Biochemist: The target is the SseB protein N-terminal domain-containing protein from Actinomycetes, and the binder is a nanobody.
Target sequence: MVGEFRRTHVLIPTADDTLLSTESGGIRWLCAFTDEDALARFALSRGGEPGTEWRYVTASGARVLDVLIPAIEGPTGVALDAGSEQGALFPPMAGIVPDSAAMDGATTDIPDADASFRGKA
Starting binder sequence: QVQLVESGGGLVQAGGSLRLSCAASGIIIRYFDMAWYRQDPGKQRALVARISTDGSTNYDDSVKGRFTISRDNAKNTVHLQMNSLKPEDTAVYYCNAAMQGFPLDYWGQGTQVTVSS

This is the structural model for those sequences.
């Protein structure tokens, strides 16, 4: 799923030179859409006026995850096609975003107090 | 909150040198093209030097060989070394951070450089 997203070009709406996002659970969620119809359905579901044109940028999923998300401080994920049953979430976790942007902190230095227990690792 | 803070400006005699610094917070500059612009009163800002994410540089012809832009991604800072300064280099200098393809375009407040003859 994430690999397919990385190869997909998505639309990210803009307003006043910012990217559309919402905040939930301490995570900033960028809103991204697979096409203009998905964006239009989202806008209408939020009470938008019919015929209102949204400005957006287009980027590959890979560029969003690897460049945009780590460039801004704070944990950030992608909400793809929000409000659709076919929608997906890409949280800021190891294996989805670079380690430097991941909440689960692949760079966390945790002393190993239970070395005898780790024989199998 | 994104902030770019310039420092190192001031008054210097022609032929002298200054080093401008730009400290960034709220962004990780390694992902941004960084630049220095100058502005004369009543004019649009003009590019002086740019350093891309891959380290390649671009300079206005009037400063080639005299000015050097550099970035320190570990310290989240960008510098402009200004040598052989001339009175025509007098201007307000602005630090800029921009990301191609996204509306992420940030500016500092500027620092005054004045070169006396």
């Amino acid at each position: 799923m994430v690999g397919e997203f990385r190869r997909t070009h998505v639309l990210i709406p803009t307003a006043d030179d910012t990217l559309l996002s919402t905040e939930s659970g301490g995570i900033r969620w960028l809103c991204a859409f697979t096409d203009e119809d998905a964006l239009a359905r989202f806008a209408l579901s939020r009470g938008g006026e019919p015929g209102t044109e949204w400005r957006y940028v287009t980027a590959s999923g890979a560029r969003v995850l690897d460049v945009l998300i780590p460039a801004i401080e704070g944990p950030t994920g992608v909400a793809l096609d929000a409000g659709s049953e076919q929608g997906a979430l890409f949280p800021p976790m190891a294996g989805i975003v670079p380690d430097s942007a991941a909440m689960d902190g692949a760079t966390t230095d945790i002393p190993d107090a239970d070395a005898s227990f780790r024989g199998k690792a | 909150q994104v902030q770019l803070v310039e420092s190192g400006g001031g008054l210097v005699q022609a032929g002298g040198s200054l080093r401008l610094s730009c400290a960034a917070s709220g962004i990780i500059i390694r992902y941004f093209d960084m630049a220095w612009y100058r502005q004369d009163p009543g004019k649009q800002r003009a590019l002086v030097a740019r350093i891309s994410t891959d380290g390649s540089t671009n300079y206005d012809d009037s400063v080639k060989g005299r000015f050097t832009i550099s970035r320190d991604n570990a310290k989240n800072t960008v510098h402009l070394q200004m040598n052989s300064l001339k009175p025509e280099d007098t201007a307000v200098y602005y630090c800029n951070a921009a990301m191609q393809g996204f509306p992420l375009d940030y500016w500092g407040q500027g620092t005054q450089v004045t070169v006396s003859s």
Residues are numbered sequentially along each chain. Every structure and every outcome here is computed, not measured. The first trial makes two replacements in the binder, I28R in CDR1 and M99L in CDR3. Binder Ile28 lies against target Ala71 and Glu73, and its backbone hydrogen-bonds with the backbone of Ala71. Binder Met99 sits on target Val67 and Leu68. What happens?

Structural biologist: The pair is predicted to be beneficial, a plain gain, and both replacements are carried forward. Arg28 keeps the backbone bond with target Ala71 and the contact with Glu73, while its side chain adds hydrogen bonds to the backbone of Pro70 and Ile72. Leu99 touches target Val67, Leu68 and Ala71. The whole pose shifts, so neighbours change too: binder Phe102 gains Val64, while Gln100 loses its backbone hydrogen bond to Arg63. A likely contributor is arginine's long, polar side chain, which can bond where isoleucine cannot, but the trial doesn't separate the two replacements.

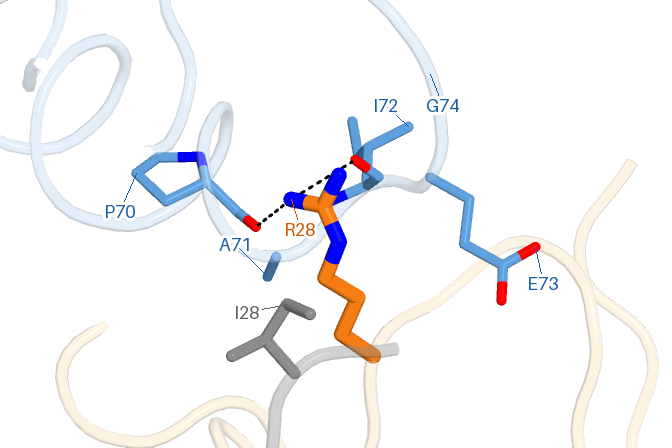
Close-up of I28R, with the old side chain in gray, the new one in orange and target residues Pro70, Ala71, Ile72, Glu73 and Gly74 in blue. In every panel, a dashed line is a polar contact in that particular model; only those that persist from model to model count as bonds in the text.

Biochemist: The next trial stays in CDR3, with G101E and D105N. Binder Gly101 has no side chain to offer, but its backbone hydrogen-bonds to target Arg63. Binder Asp105 has no steady contact with the target. Does the running best change?

Structural biologist: Yes. This version is expected to be a stronger binder by a plain margin, and it becomes the running best. Glu101 now lies against target Arg63 and forms a salt bridge with it. Asn105 still has no steady contact. Phe102 picks up target Val67, although Leu99 gives up Leu68 and Ala71. The attraction between glutamate's negative charge and arginine's positive one probably helps. What D105N adds, if anything, can't be told from this pair.

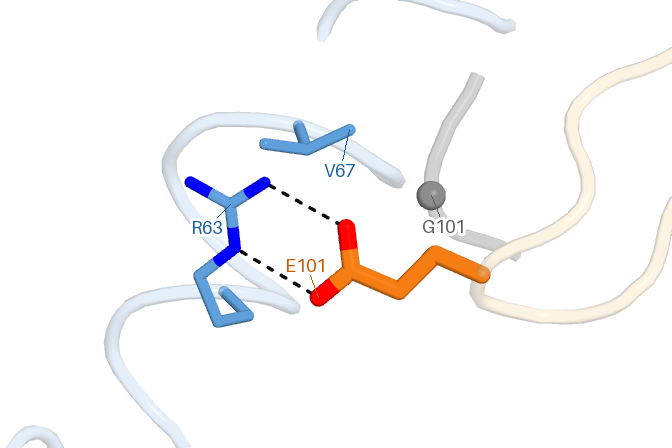
Close-up of G101E, with the old binder laid onto the new pose, near target residues Arg63 and Val67.

Biochemist: Now a trial with one replacement in each loop: F32Y in CDR1 and E101A in CDR3. Phe32 rests on target Ala71, and Glu101 holds the salt bridge with target Arg63.

Structural biologist: A large predicted loss, so the running best stands. Tyr32 still rests on target Ala71. Ala101 touches Val67 instead, and the salt bridge is gone. Arg28 also loses its side-chain bond to the backbone of Ile72 and its contact with Glu73. Losing the charge pair with Arg63 is a reasonable suspect, though F32Y came along and may share the blame.

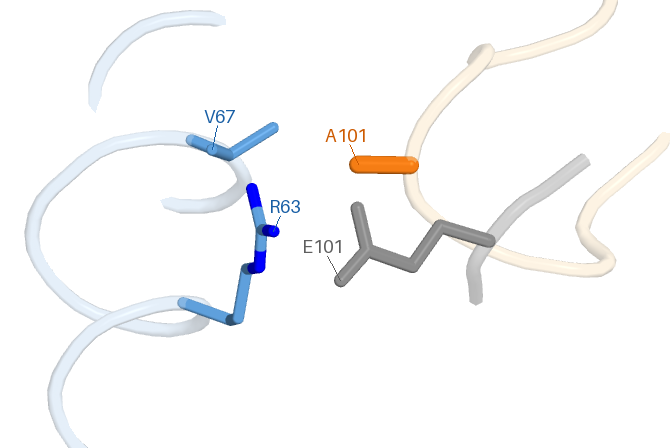
Close-up of E101A near target residues Arg63 and Val67.

Biochemist: The next trial has a single replacement, G26Y, at the start of CDR1. Gly26 works entirely through its backbone, which hydrogen-bonds to target Glu73, including backbone to backbone. What does a large aromatic side chain do there?

Structural biologist: It is predicted to be strongly deleterious, and the running best is kept. The model no longer gives a trustworthy placement of the binder, so there are no new contacts to read. With only one replacement made, the predicted harm belongs to it. Tyrosine's bulk probably doesn't fit where glycine lets the backbone come so close to the target.

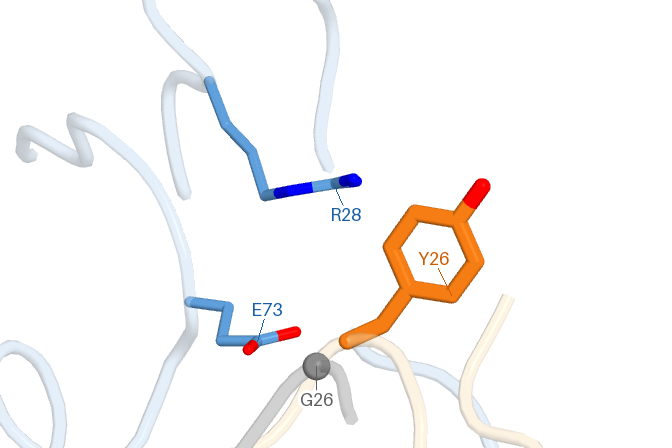
Close-up of G26Y near target residues Arg28 and Glu73.

Biochemist: Position 26 is replaced again, this time with the smaller, polar asparagine: G26N, together with F102E in CDR3. Phe102 is in contact with target Ala59, Arg63, Val64, Val67 and Leu68.

Structural biologist: This design is expected to be a much weaker binder, so it is not carried forward. Again the predicted pose can't be relied on, and the fate of either side chain is unknown. Swapping a greasy ring for a charged carboxylate among so many hydrophobic residues is a plausible cause, but G26N could be harmful as well.

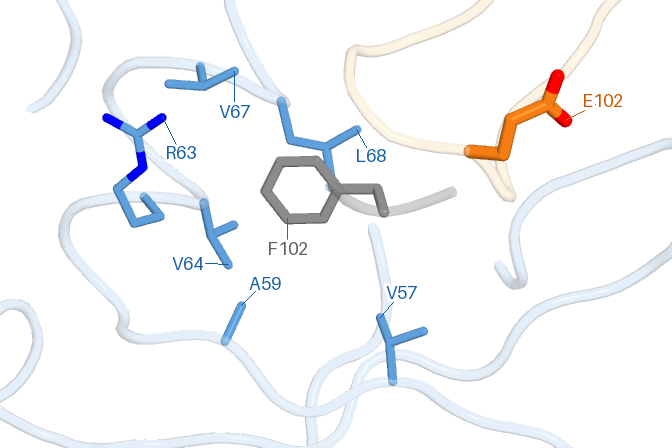
Close-up of F102E, with the variant laid onto the earlier design's pose, near target residues Val57, Ala59, Arg63, Val64, Val67 and Leu68.

Biochemist: Next come two CDR3 replacements, E101N and P103I. Glu101 has its salt bridge with target Arg63, while Pro103 only grazes target Val57. Asparagine is polar but uncharged, and isoleucine is greasy and flexible where proline is rigid.

Structural biologist: Together they are predicted to be very harmful, and the running best remains. No dependable pose comes out, so the new contacts are unknown. Asparagine can't form a salt bridge with Arg63, which fits the result, but P103I isn't tested separately here.

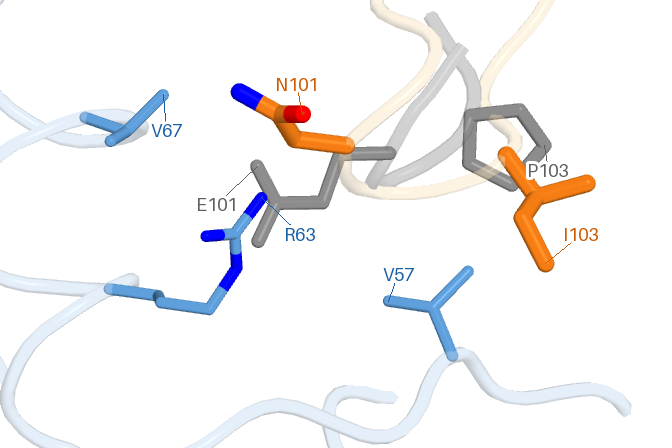
Close-up of E101N and P103I near target residues Val57, Arg63 and Val67.

Biochemist: Position 103 comes up by itself in the next trial, as P103S. The old proline has that same slight contact with target Val57, and serine is small and polar.

Structural biologist: The prediction is a large gain, and P103S joins the running best. Yet Ser103 makes only glancing contact with target Asp17 and Val57. The replacement is alone, so the predicted benefit is its own, but the contacts don't explain why it is so large.

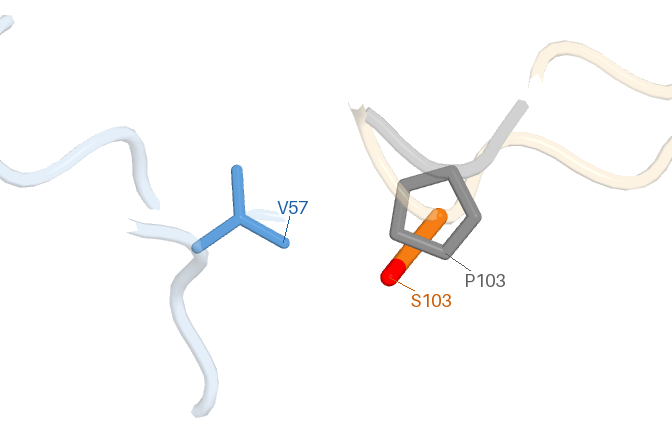
Close-up of P103S near target residue Val57.

Biochemist: Then Y31N in CDR1 and F102Y in CDR3. Tyr31 rests on target Pro70 and Ala71. Phe102 still has its broad contact with Ala59, Arg63, Val64, Val67 and Leu68. Tyrosine keeps the ring at 102 and adds a hydroxyl.

Structural biologist: Against the running best, this is a large predicted loss, and neither replacement is kept. Asn31 holds on to target Ala71 but loses Pro70. Tyr102 looks busy: its side chain hydrogen-bonds to the backbone of Arg63 and Val64, and it touches Ile12, Val57, Ala59, Val64 and Leu68. Leu99, however, loses Val67. Perhaps the smaller, polar Asn31 covers the target less well than tyrosine did. The new bonds at 102 evidently don't make up for whatever is lost, and the trial can't say which replacement does more harm.

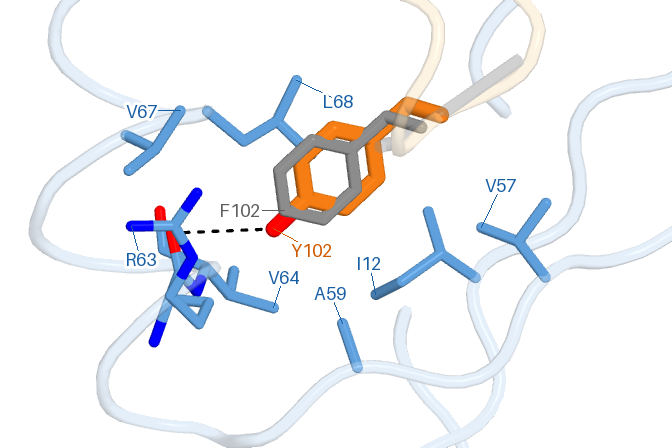
Close-up of F102Y near target residues Ile12, Val57, Ala59, Arg63, Val64, Val67 and Leu68.

Biochemist: Two CDR1 replacements follow, R28N and F32V. Arg28 bonds through its side chain to the backbone of target Pro70 and Ile72, pairs backbone to backbone with Ala71, and lies against Glu73. Phe32 rests on Ala71.

Structural biologist: The design is expected to be a far weaker binder, so the running best doesn't move. Asn28 keeps its side-chain bond to the backbone of target Pro70 and the backbone pairing with Ala71, but loses the bond to Ile72 and the contact with Glu73. Val32 has little more than a brush with Ala71. Both new side chains are shorter, which probably costs reach at 28 and cover at 32. Their shares can't be divided.

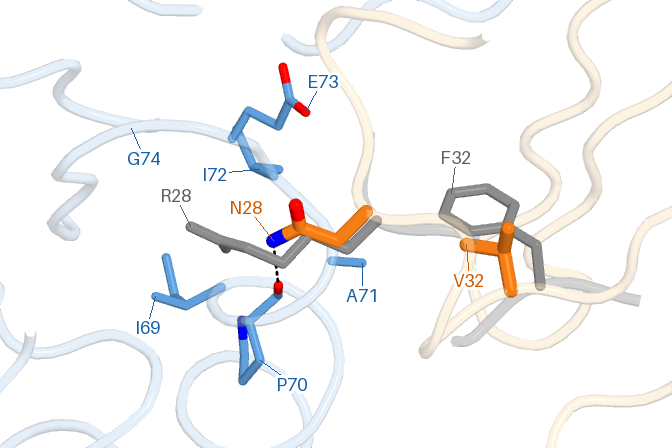
Close-up of R28N and F32V near target residues Ile69, Pro70, Ala71, Ile72, Glu73 and Gly74.

Biochemist: Now I27V in CDR1 with L104E in CDR3. Ile27 has only marginal contact with target Ala71 and Glu73, while Leu104 sits on target Leu19.

Structural biologist: It's predicted to be severely deleterious, and the running best stays. Val27 remains marginal, grazing Ala71, Ile72 and Glu73. Glu104 still lies against target Leu19, and Phe102 even gains Ile12. So contact survives, but its character changes: a negative charge is a poor partner for a greasy leucine. That points towards L104E, without clearing I27V.

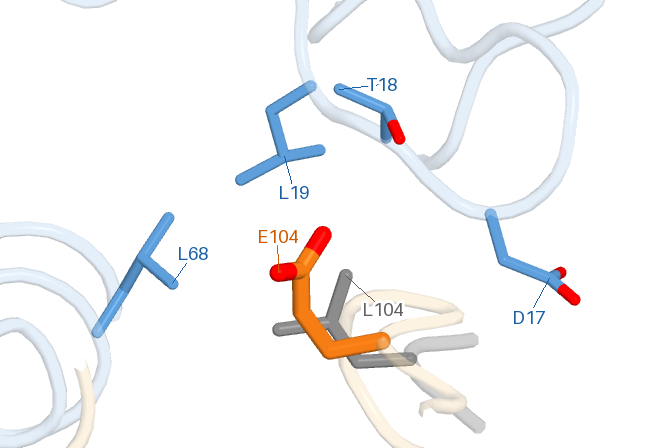
Close-up of L104E near target residues Asp17, Thr18, Leu19 and Leu68.

Biochemist: The next trial pairs M34L with S103L. Met34, in CDR1, has no steady contact with the target. Ser103 just reaches Asp17 and Val57. Would a larger, greasy side chain at 103 use that space better?

Structural biologist: The pair is predicted to be neutral, about level with the running best, which is therefore left unchanged. Leu34 still has no steady contact. Leu103 does settle against target Val57, more firmly than serine, but the extra greasy contact brings no predicted advantage. The two effects could also be offsetting each other.

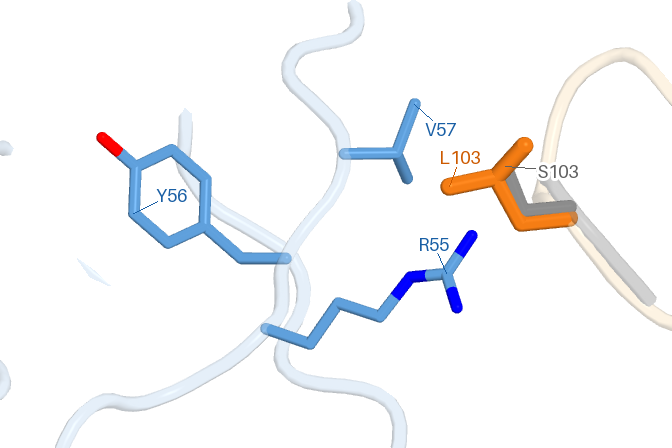
Close-up of S103L near target residues Arg55, Tyr56 and Val57.

Biochemist: Then F102G and L104R, both in CDR3. One removes the ring that touches target Ala59, Arg63, Val64, Val67 and Leu68. The other puts a long, positively charged side chain where leucine meets target Leu19.

Structural biologist: A large loss is predicted, and neither replacement goes forward. The model can't place this binder reliably, so no new contacts can be described. Glycine has no side chain to fill phenylalanine's place, which probably matters, but L104R may be just as costly.

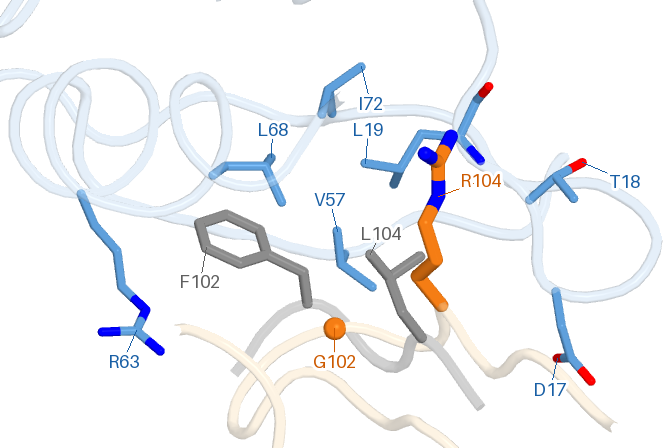
Close-up of F102G and L104R near target residues Asp17, Thr18, Leu19, Val57, Arg63, Leu68 and Ile72.

Biochemist: I27V returns, now beside F32M. Ile27 is at the margin of target Ala71 and Glu73, and Phe32 rests on Ala71. Methionine is greasy and flexible, but not aromatic.

Structural biologist: This one is predicted to be harmful, plainly though not drastically, and the running best holds. Val27 keeps the same marginal contacts, whereas Met32 has no steady contact with the target at all. Leu99 gains Leu68, and Phe102 gains Ile12 and Val57, without rescuing the design. The loss of the flat ring against Ala71 is the likelier reason, since little changes at 27.

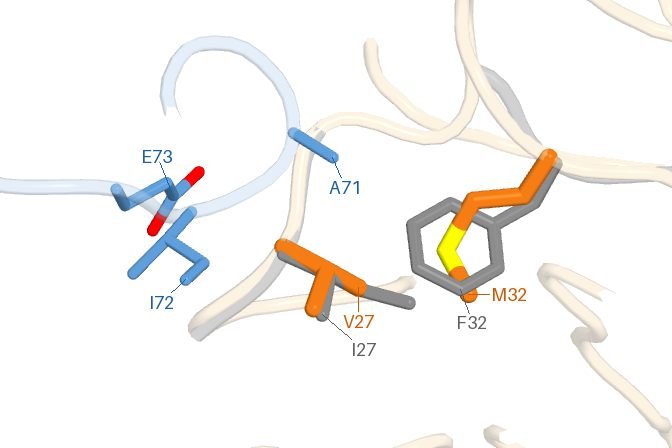
Close-up of I27V and F32M near target residues Ala71, Ile72 and Glu73.

Biochemist: Next, L104Y alone. Leu104 sits on target Leu19. Tyrosine is larger and aromatic, with a polar tip.

Structural biologist: By itself it is predicted to be highly deleterious, so leucine stays at 104. Tyr104 keeps target Leu19 and even adds Leu68, while nearby Leu99 loses Val67. The bigger ring may crowd the loop, but the contacts alone don't account for so large a loss.

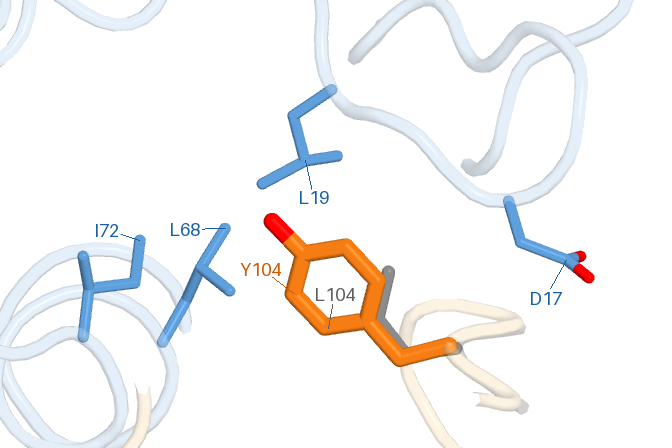
Close-up of L104Y near target residues Asp17, Leu19, Leu68 and Ile72.

Biochemist: Another pair: I27G and L104N. Ile27 has its slight contact with target Ala71 and Glu73, and Leu104 its place on Leu19. Asparagine is polar and uncharged.

Structural biologist: Compared with the running best, the pair is expected to be a much weaker binder, and it is dropped. Gly27 still grazes target Ala71, Ile72 and Glu73. Asn104 gives up Leu19, and its side chain hydrogen-bonds to the backbone of Asp17. Arg28 trades its bond to the backbone of Ile72 for one to Ser100, and Leu99 loses Val67. The new polar bond probably doesn't repay the lost greasy contact, though I27G may contribute.

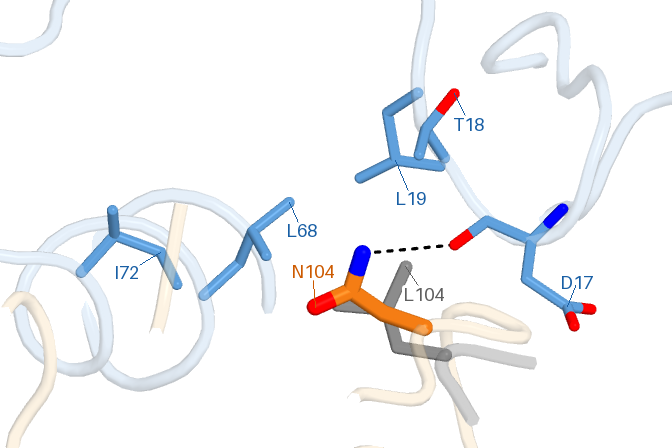
Close-up of L104N near target residues Asp17, Thr18, Leu19, Leu68 and Ile72.

Biochemist: F32Y comes back, this time with F102D. Phe32 rests on target Ala71, and Phe102 covers Ala59, Arg63, Val64, Val67 and Leu68. Could an acid at 102 exploit Arg63?

Structural biologist: It does form a salt bridge with Arg63, yet the pair is predicted to be very harmful and the running best is retained. Tyr32 still rests on Ala71. Asp102 touches only Arg63, so the greasy contacts of Phe102 vanish, and Leu99 loses Val67. One charge pair probably can't replace that hydrophobic cover, although F32Y is again part of the change.

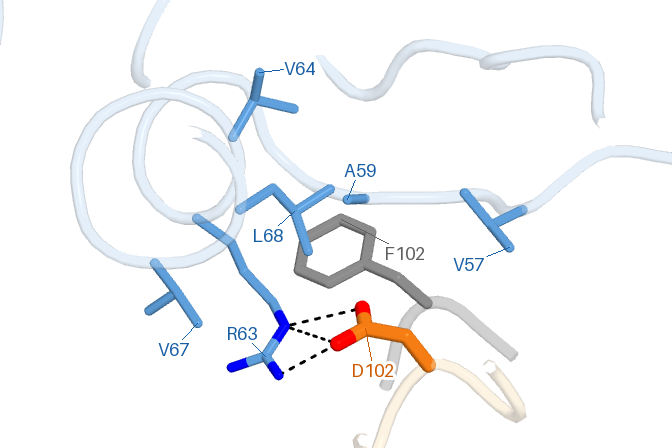
Close-up of F102D near target residues Val57, Ala59, Arg63, Val64, Val67 and Leu68.

Biochemist: The next trial has G26R and I27N, neighbours in CDR1. Gly26 gives its backbone hydrogen bonds to target Glu73, and Ile27 is marginal near Ala71 and Glu73. Arginine would bring a positive charge close to that glutamate.

Structural biologist: The outcome is a large predicted loss, and the running best is unchanged. Arg26 lies against Glu73, but the hydrogen bonds Gly26 made are gone, and no salt bridge appears. Asn27 has no steady contact, and Arg28 loses its backbone bond with Ala71. A bulky side chain at 26 probably disturbs the close backbone pairing, with I27N as a possible accomplice.

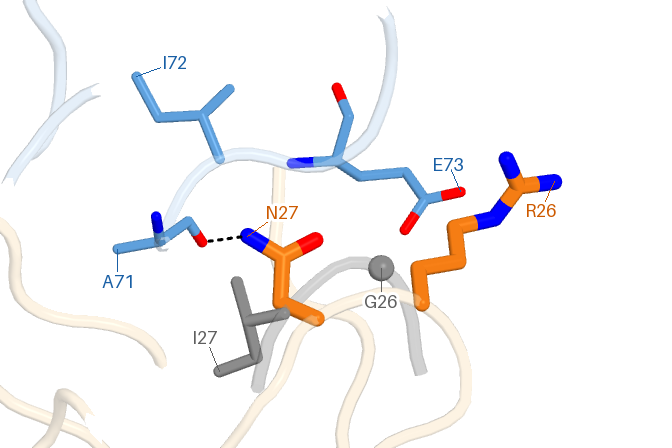
Close-up of G26R and I27N, with the old binder laid onto the new pose, near target residues Ala71, Ile72 and Glu73.

Biochemist: Which design stands as the overall best, then?

Structural biologist: The one from the P103S trial. It carries I28R, M99L, G101E, D105N and P103S, and is predicted to be far better than the start.
Final binder sequence: QVQLVESGGGLVQAGGSLRLSCAASGIRIRYFDMAWYRQDPGKQRALVARISTDGSTNYDDSVKGRFTISRDNAKNTVHLQMNSLKPEDTAVYYCNAALQEFSLNYWGQGTQVTVSS

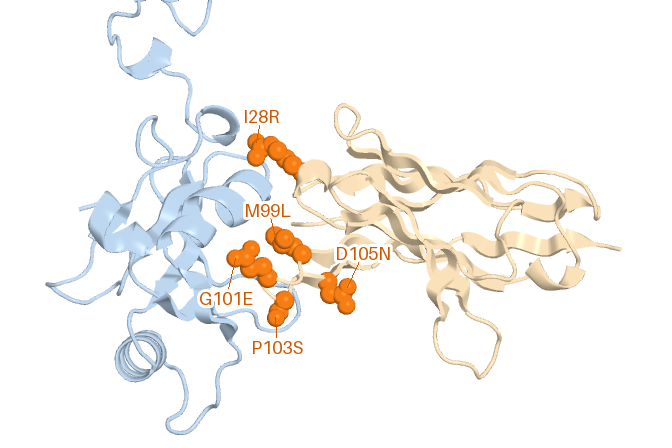
The whole final complex, with the target in pale blue, the binder in pale orange and the side chains that differ from the start as orange spheres.

Biochemist: What does this target want from a binder?

Structural biologist: The predictions favor two cooperating loops. In CDR1, keep glycine at 26, where the backbone meets target Glu73: tyrosine alone is predicted to be very harmful, and asparagine and arginine fail in company. Position 28 favors a long side chain that can hydrogen-bond to the backbone of Pro70 and Ile72, as arginine does. Aromatic rings at 31 and 32 suit the patch around Pro70 and Ala71, though every replacement there was tried alongside another.

Biochemist: And in CDR3?

Structural biologist: Phenylalanine at 102 looks central, spanning Ala59, Val64, Val67 and Leu68 beside Arg63. Acids, glycine and even tyrosine there all belong to designs with large predicted losses, but never alone. Next to it, a negative charge at 101 suits Arg63, and leucine at 99 suits Val67. Leucine also fits best at 104, against Leu19: tyrosine is predicted to be harmful by itself, and charged or polar substitutes fare no better in pairs. At 103, serine is clearly favored over proline, for reasons the contacts don't show, and leucine may do as well.

Biochemist: So what should a designer avoid?

Structural biologist: Side chains at 26, and charge or polarity in place of the greasy residues at 102 and 104. The predictions also warn against judging by new contacts alone: several replacements gain a hydrogen bond or a salt bridge and are still expected to make weaker binders.